Researcher: The target is a Nif11 domain-containing protein from Bacteroidia: MSIGNAIRFMNNADRDSSFRKSLYKINGIEEFQKFQNSEDLEFSNDEFEEAFNHLHSECQFAEQADTLFNLKHLFELIICDTK

The starting nanobody, numbered sequentially along its chain, is: QVQLQESGGGLVQPGSSLRLSCAASGFTFDDYVMAWVRQAPGKGPEWVSSINPGGRLKWYATSVKGRFSISRDNPSKTLYLQMNSLRPEDSAVYYCARFSLEASGGGFDYRGQGTQVTVSS

In silico complex, binder last:
């Protein structure tokens, strides 16, 4: 677990279309945790938020921030199962 | 090229139901989070509902939760929105939209031309 893993997760989601498609297919928190383990990308919710704040503070253009907010929204959907 | 075509809108009375459909082509529909977005006259776009590729995760705006139901049929590449207990404030053009992490504009990179839903007595 690390903030570095969370940063690497966010960078992979930004740069790798195959990684993005894998994320879209995750069906909740248990599948997400299995995916993190298989990719060696484990992090806590607090580490995710810290990585988000770090990367967001470094954005020079609105396009860079859009990807981070979109990823935050997708992450929240995955960890908050619909009933 | 990505194409999305909505249908099923109409003029109905309050309390009525409608079912919207969206035919998708030009991409691997089964790989994407899909959504419904609506836009009323003089207002900005409003996210309504999203559904993940497998159809198990469904998300709704607070204003429609309990009344609307999103679904998809991956074999037919079709997205649906079942709208029950329609109210005048639901009147809008409804767009089928594809979610993408790299998209500007709230994460939706493609949408169709929309289908008009009008709820009035």
């Amino acid at each position: 677990m690390s903030i570095g893993n969370a940063i690497r997760f966010m960078n992979n989601a930004d740069r790798d279309s195959s990684f993005r498609k894998s994320l879209y297919k995750i069906n909740g928190i248990e599948e997400f945790q299995k995916f993190q383990n298989s990719e060696d990308l484990e992090f806590s919710n607090d580490e995710f938020e810290e990585a988000f704040n770090h990367l967001h503070s470094e954005c020079q253009f609105a396009e860079q921030a859009d990807t981070l907010f979109n990823l935050k929204h997708l992450f929240e959907l995955i960890i908050c199962d619909t009933k | 090229q990505v194409q999305l075509q909505e249908s099923g809108g109409g003029l109905v009375q309050p309390g009525s139901s409608l079912r919207l459909s969206c035919a998708a082509s030009g991409f691997t529909f089964d790989d994407y989070v899909m959504a419904w977005v609506r836009q009323a006259p003089g207002k900005g776009p409003e996210w309504v509902s999203s559904i993940n590729p497998g159809g198990r995760l469904k998300w709704y705006a607070t204003s429609v939760k309990g009344r609307f139901s999103i679904s998809r049929d991956n074999p037919s590449k079709t997205l649906y929105l079942q709208m029950n207990s329609l109210r005048p404030e639901d009147s809008a053009v409804y767009y089928c939209a594809r979610f993408s992490l790299e998209a500007s504009g709230g994460g939706f990179d493609y949408r169709g031309q929309g289908t008009q839903v009008t709820v009035s007595s």

Modeller: Every structure and binding outcome discussed here is predicted by computation rather than measured.

Researcher: What do p.Asn52Ala and p.Gly54Asp do together in the binder's CDR2?

Modeller: The mutant ranks lower than the starting design. Asn52 hydrogen-bonds to target Asn27, while Gly54 has no stable partner. The mutant cannot be placed reliably on the target, so its contacts offer no explanation, and neither mutation can be singled out.

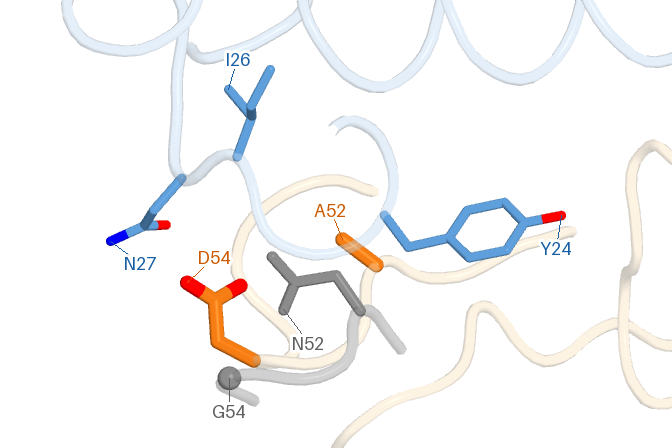
The p.Asn52Ala and p.Gly54Asp sites with target Tyr24, Ile26 and Asn27, showing old side chains in gray, new ones in orange and target residues in blue. These views use one predicted model apiece and draw its polar contacts as dashes; the text follows the consensus of the predictions, so the two can differ.

Researcher: What if p.Asn52Ala is paired with p.Ala103Arg in CDR3?

Modeller: That pair is predicted to be harmful. It removes the amide that bonds to target Asn27 and adds a long, charged side chain where the binder's backbone bonds to target Asn70. No dependable binding arrangement emerges to show which matters.

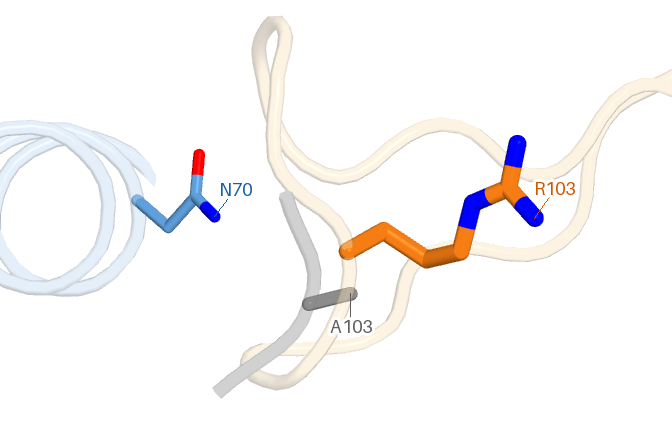
The p.Ala103Arg mutation beside target Asn70.

Researcher: And p.Asn52Arg with p.Ser104Gln?

Modeller: This mutant ranks far lower, and its placement is uncertain. Ser104 in CDR3 only grazes target Asp66. Arginine may be too bulky for the spot Asn52 occupies beside target Asn27, but the two effects are not separated.

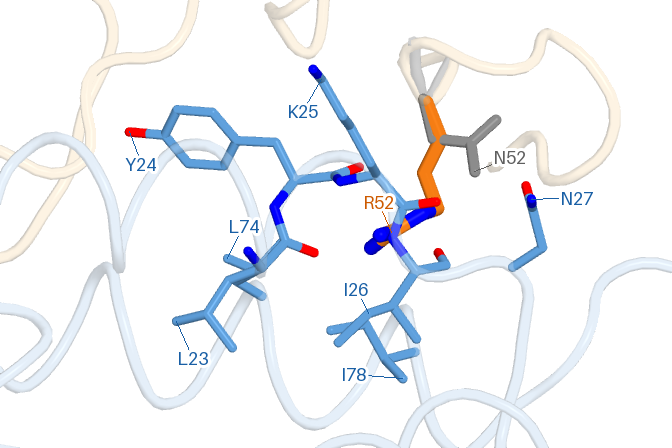
The p.Asn52Arg mutation laid onto the earlier design's pose, near target Tyr24, Ile26 and Asn27.

Researcher: How does p.Gly105Ser in CDR3 fare?

Modeller: It is predicted to be harmless, with no gain, so it is not kept. Glycine brushes target Asp66 and serine finds no lasting contact, which suggests a peripheral position.

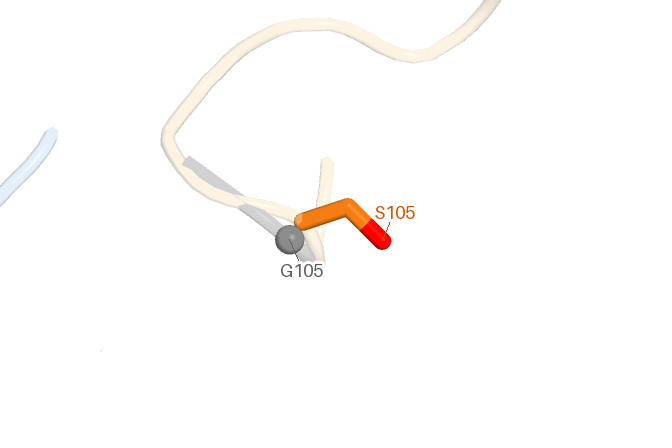
The p.Gly105Ser mutation, with no target residue close enough to draw.

Researcher: What about p.Asn52Ala with its neighbour p.Pro53Thr?

Modeller: They come out behind in the prediction. In the starting design, Pro53 rests against target Tyr24 and Lys25, next to the bond from Asn52 to target Asn27. The pair could disturb this stretch of CDR2, though there is no trustworthy pose to confirm it.

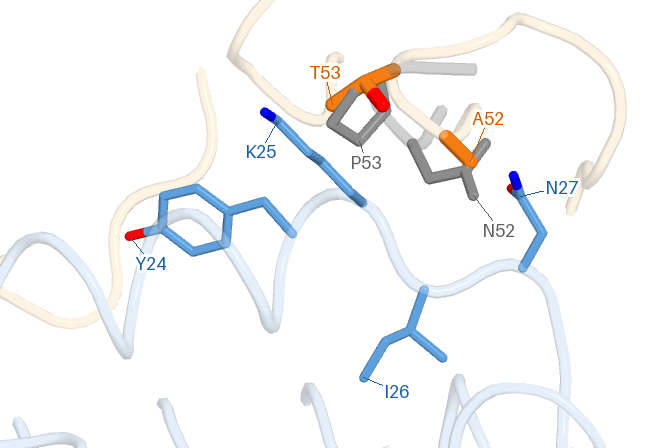
The p.Pro53Thr and p.Asn52Ala sites with target Tyr24, Lys25, Ile26 and Asn27.

Researcher: What comes of the larger hydrophobic side chains in p.Leu57Phe and p.Gly107Leu?

Modeller: The mutant ranks about level, and the starting design remains the running best. In CDR2, Phe57 keeps leucine's contact with target Asn27 and adds Gly28. In CDR3, Leu107 lies against target Asn70 and His73, where glycine only skims Asn70. The extra contact brings no evident benefit.

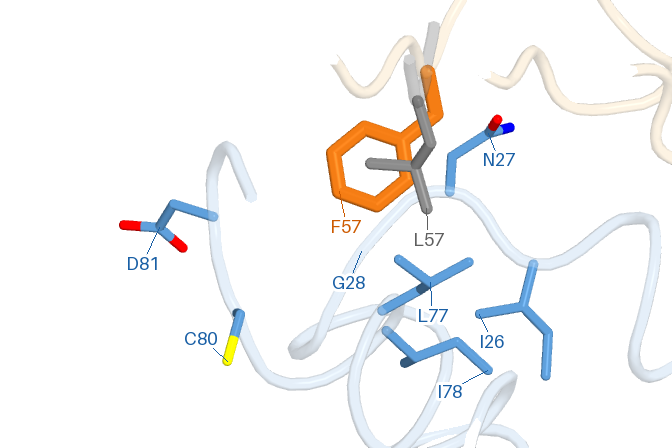
The p.Leu57Phe mutation among target residues including Asn27, Gly28 and Leu77.

Researcher: And p.Val33Ile in CDR1?

Modeller: It is predicted to be helpful, and this mutant becomes the running best. Both side chains sit against target Tyr24. Isoleucine is one carbon larger and may fill the space beside the aromatic ring more snugly, although it gains no new partner.

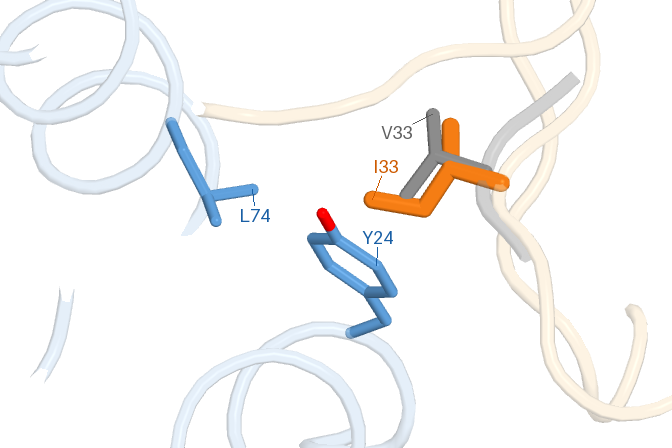
The p.Val33Ile mutation with target Tyr24 and Leu74.

Researcher: With Ile33 in place, what do p.Tyr32Val and p.Ser100Asp do?

Modeller: They are predicted to be tolerated, leaving the running best unchanged. Val32 in CDR1 loses most of tyrosine's contact with target Tyr24, and Asp100 in CDR3, like serine, hardly reaches the target. Binder Leu101 lets go of target Tyr24 and Leu74, but Phe99 picks up Leu74 and the Gly106 backbone bonds to target His73, perhaps compensating.

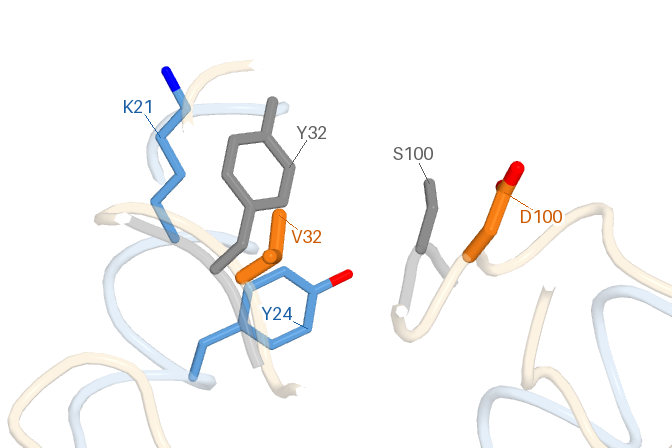
The p.Tyr32Val and p.Ser100Asp sites with target Lys21 and Tyr24.

Researcher: How about p.Pro53Ala with p.Glu102Gln?

Modeller: This mutant comes out far ahead in the prediction, and both mutations carry forward. Ala53 still touches target Tyr24 and Lys25 and adds a backbone-to-backbone hydrogen bond with Tyr24, plausibly through the NH that proline lacks. In CDR3, Glu102's salt bridge to target Arg20 gives way to Gln102 hydrogen bonds with Arg20 and the target's Asp14 backbone. Ile33 also reaches target Leu74. Either mutation, or both, could account for the gain.

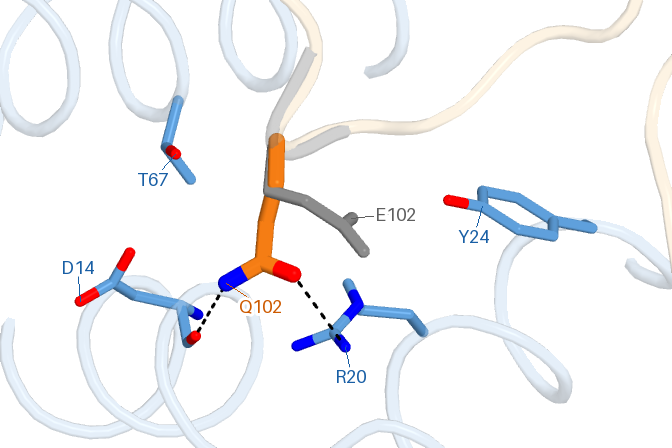
The p.Glu102Gln mutation with target Asp14, Arg20, Tyr24 and Thr67.

Researcher: What happens with p.Ile33Lys?

Modeller: It is predicted to be severely damaging, and no reliable pose remains. Ile33 nestles against target Tyr24 and Leu74, a largely nonpolar patch that accepts valine or isoleucine but probably cannot satisfy a buried charge.

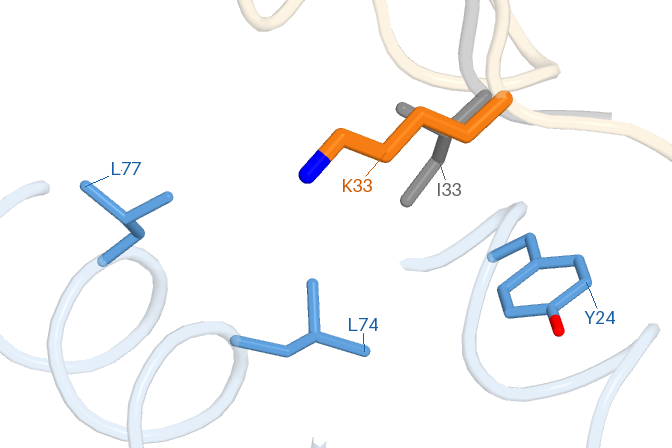
The p.Ile33Lys mutation with target Tyr24, Leu74 and Leu77.

Researcher: And p.Asn52Ala by itself?

Modeller: It ranks about the same as the running best, which keeps Asn52. Alanine gives up hydrogen bonds to target Asn27 and the Ile26 backbone, leaving only glancing contacts, so those bonds seem dispensable here. The earlier pairs containing it may have suffered from their other mutation or from a less forgiving background.

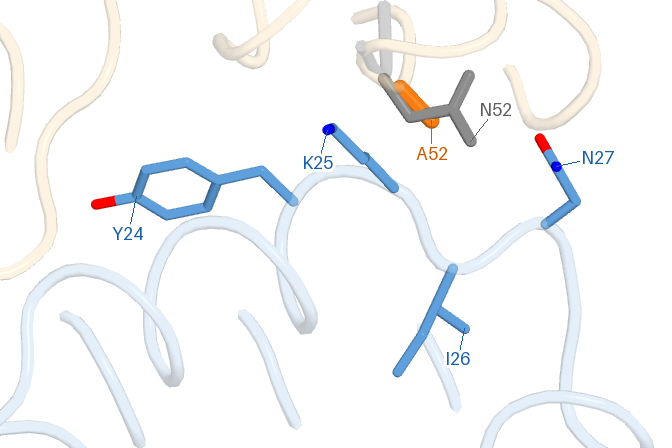
The p.Asn52Ala mutation beside target Tyr24, Lys25, Ile26 and Asn27.

Researcher: What does p.Arg56Lys do in CDR2?

Modeller: The swap is predicted to be harmless, but is not adopted. Both long, positive side chains lean on target Asn27, so arginine's guanidinium group appears unnecessary.

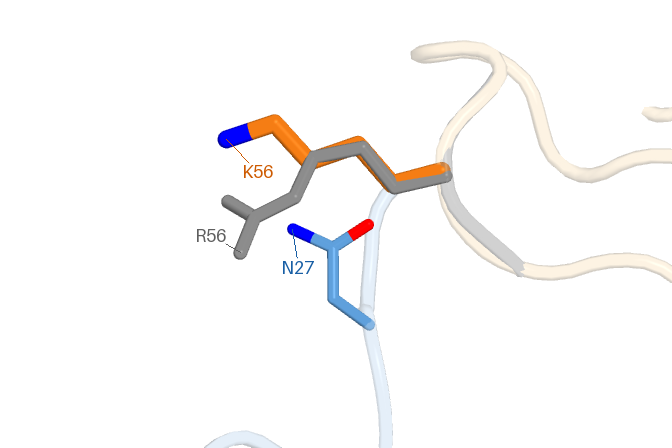
The p.Arg56Lys mutation next to target Asn27.

Researcher: What about p.Ser100Tyr with p.Leu101Gly in CDR3?

Modeller: The mutant ranks far lower. Leu101 sits among target Arg20, Tyr24, Asn70, Leu71 and Leu74, with backbone bonds to Tyr24 and Asn70, and glycine holds none of this. Tyr100 takes over much of that site, which serine only skirts, but Gln102 loses its hydrogen bonds and Ile33 leaves target Leu74. Tyrosine next to a flexible glycine seems a poor substitute for the leucine anchor, despite new contacts elsewhere.

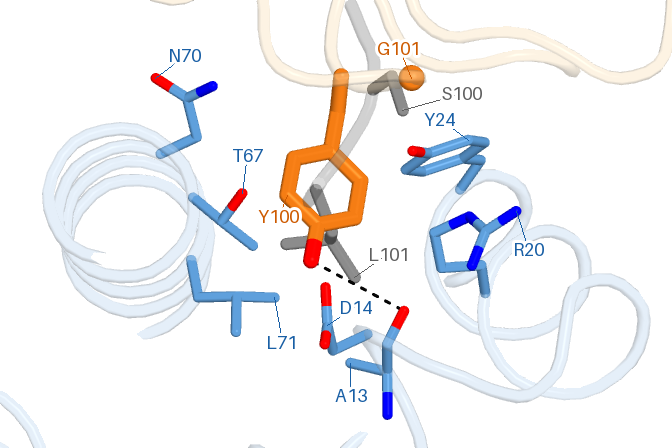
The p.Leu101Gly and p.Ser100Tyr sites, with the old binder laid onto the new pose, near target Ala13, Arg20, Tyr24, Asn70 and Leu71.

Researcher: How does p.Lys58Asn compare?

Modeller: It comes out level in the prediction, so lysine stays. This CDR2 residue only flanks target Asp81, and asparagine makes no consistent contact, so there is apparently little to lose.

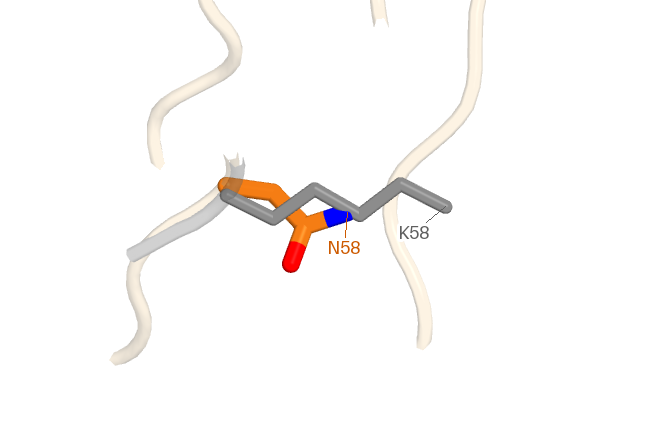
The p.Lys58Asn mutation, with no target residue near enough to show.

Researcher: And p.Ala103Arg alone?

Modeller: It is predicted to be damaging. The backbone hydrogen bond to target Asn70 survives, so the contacts do not explain the drop. Arginine's size or charge may be unwelcome, which could also have affected its earlier pairing with p.Asn52Ala.

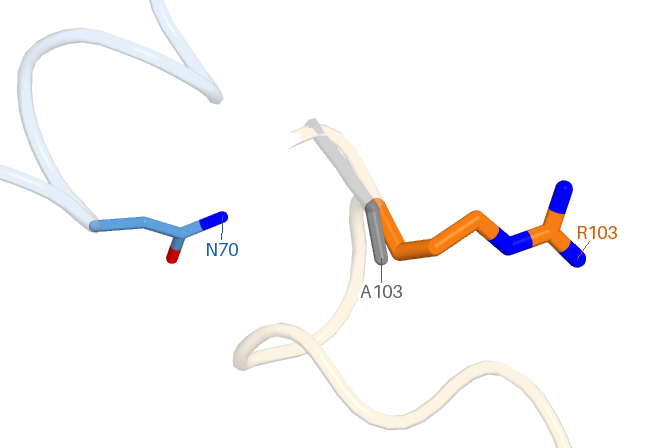
The p.Ala103Arg site and target Asn70.

Researcher: What is the effect of p.Ala53Val?

Modeller: The mutant ranks lower. Valine keeps the backbone bond to target Tyr24 and the contacts with Tyr24 and Lys25, but CDR1 loosens: Asp31 loses its salt bridge to target Lys25, Tyr32 leaves target Tyr24, and Ile33 leaves target Leu74. The branched side chain may nudge the neighbouring loop away.

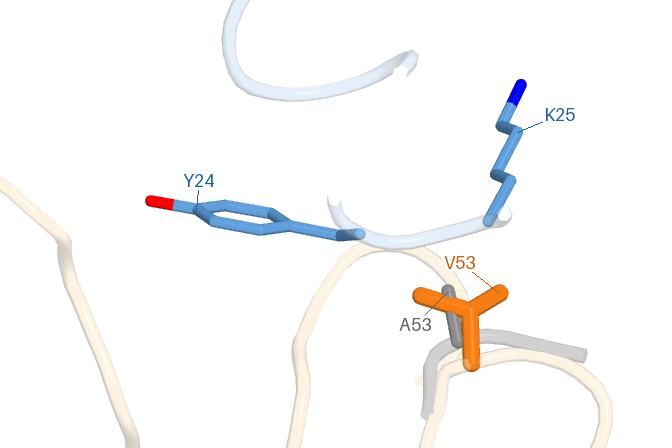
The p.Ala53Val mutation with target Tyr24 and Lys25.

Researcher: How do p.Asn52Lys and p.Phe99Leu fare together?

Modeller: They come out far behind in the prediction, without a credible pose. Lysine replaces the amide bonded to target Ile26 and Asn27, while leucine removes a CDR3 ring lying against target Tyr24. The earlier arginine mutant also suggests that long, positive residues fit poorly at 52, but neither is tested alone.

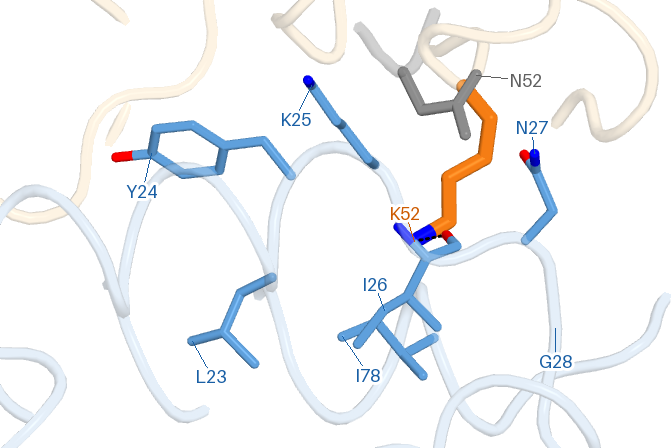
The p.Asn52Lys mutation among target residues including Tyr24, Ile26 and Asn27.

Researcher: What about p.Asn52Ala with p.Gln102Glu?

Modeller: The pair is predicted to be harmful. Ala52 again loses asparagine's hydrogen bonds, while Glu102 regains the salt bridge to target Arg20 but drops the bond to the target's Asp14 backbone. Since p.Asn52Ala alone is tolerated in this background, glutamate is the likelier cause. Unlike glutamine, it cannot donate a hydrogen bond to a backbone carbonyl.

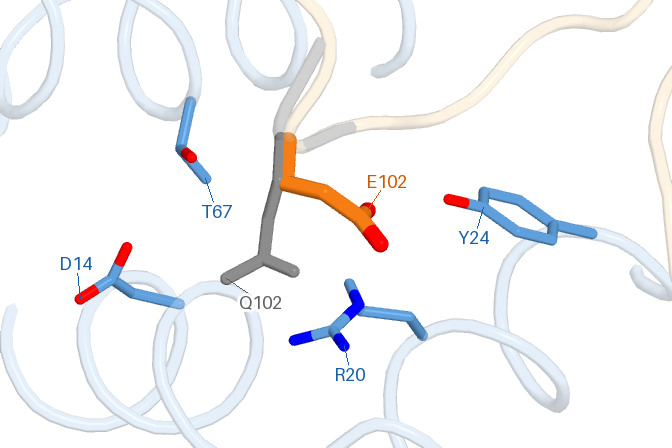
The p.Gln102Glu mutation with target Asp14, Arg20, Tyr24 and Thr67.

Researcher: And p.Leu57Ser with p.Trp59Ile in CDR2?

Modeller: This mutant ranks higher and becomes the running best. Position 57 moves from target Asn27 and Asp81 to Leu77. Ile59 gives up tryptophan's hydrogen bond to the Leu77 backbone but fits against target Glu76, Leu77 and Cys80. Binder Ser50 now hydrogen-bonds to target His73, which framework Trp47 also touches. Ile33 shifts from target Leu74 to Leu77, while Asp31 and Tyr32 lose contact with target Lys21 and Tyr24, respectively. The smaller side chains may let this helix settle closer, though their contributions cannot be separated.

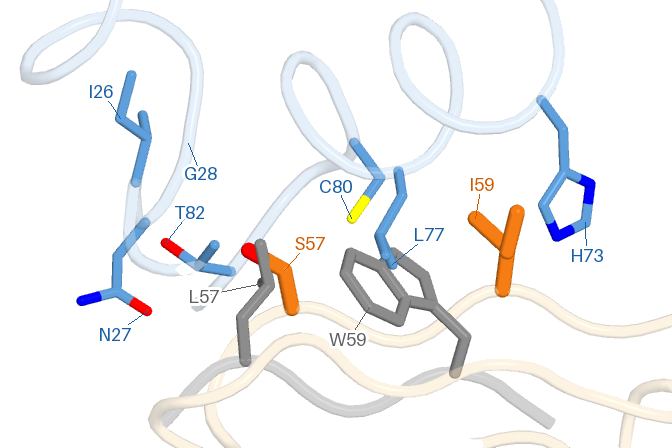
The p.Leu57Ser and p.Trp59Ile sites with target residues including Asn27, His73, Leu77 and Cys80.

Researcher: Which design is best overall?

Modeller: The one carrying p.Val33Ile, p.Pro53Ala, p.Leu57Ser, p.Trp59Ile and p.Glu102Gln, which ranks far higher than the start and has a confidently predicted interface: QVQLQESGGGLVQPGSSLRLSCAASGFTFDDYIMAWVRQAPGKGPEWVSSINAGGRSKIYATSVKGRFSISRDNPSKTLYLQMNSLRPEDSAVYYCARFSLQASGGGFDYRGQGTQVTVSS

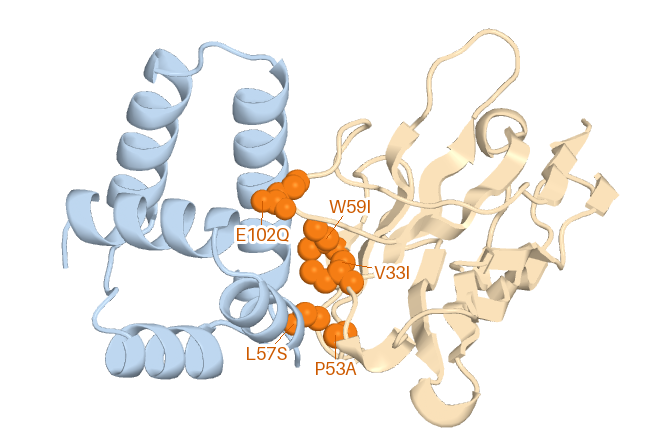
The whole final complex, with the target in pale blue, the binder in pale orange and side chains that differ from the start as orange spheres.

Researcher: What does this target want from a binder?

Modeller: The predictions favor a hydrophobic core, with Ile33 and Phe99 against target Tyr24, and Leu101 among target Ala13, Arg20, Asn70 and Leu71. Around it, they favor a small Ala53 whose backbone bonds to target Tyr24, and a neutral Gln102 that bonds to target Asp14. The CDR3 backbone holds target Asn70, Asp31 pairs with target Lys25, and Ser57 with Ile59 suits the surface around target Leu77. Binder positions 56, 58 and 105 accept the substitutions tried, and 52 can take alanine once Ile33, Ala53 and Gln102 are present.

The predictions argue against lysine at 33, valine at 53, arginine at 103 and probably glutamate at 102. On the evidence of paired mutations only, they also disfavor long, positive side chains at 52 and stripping away the leucine at 101.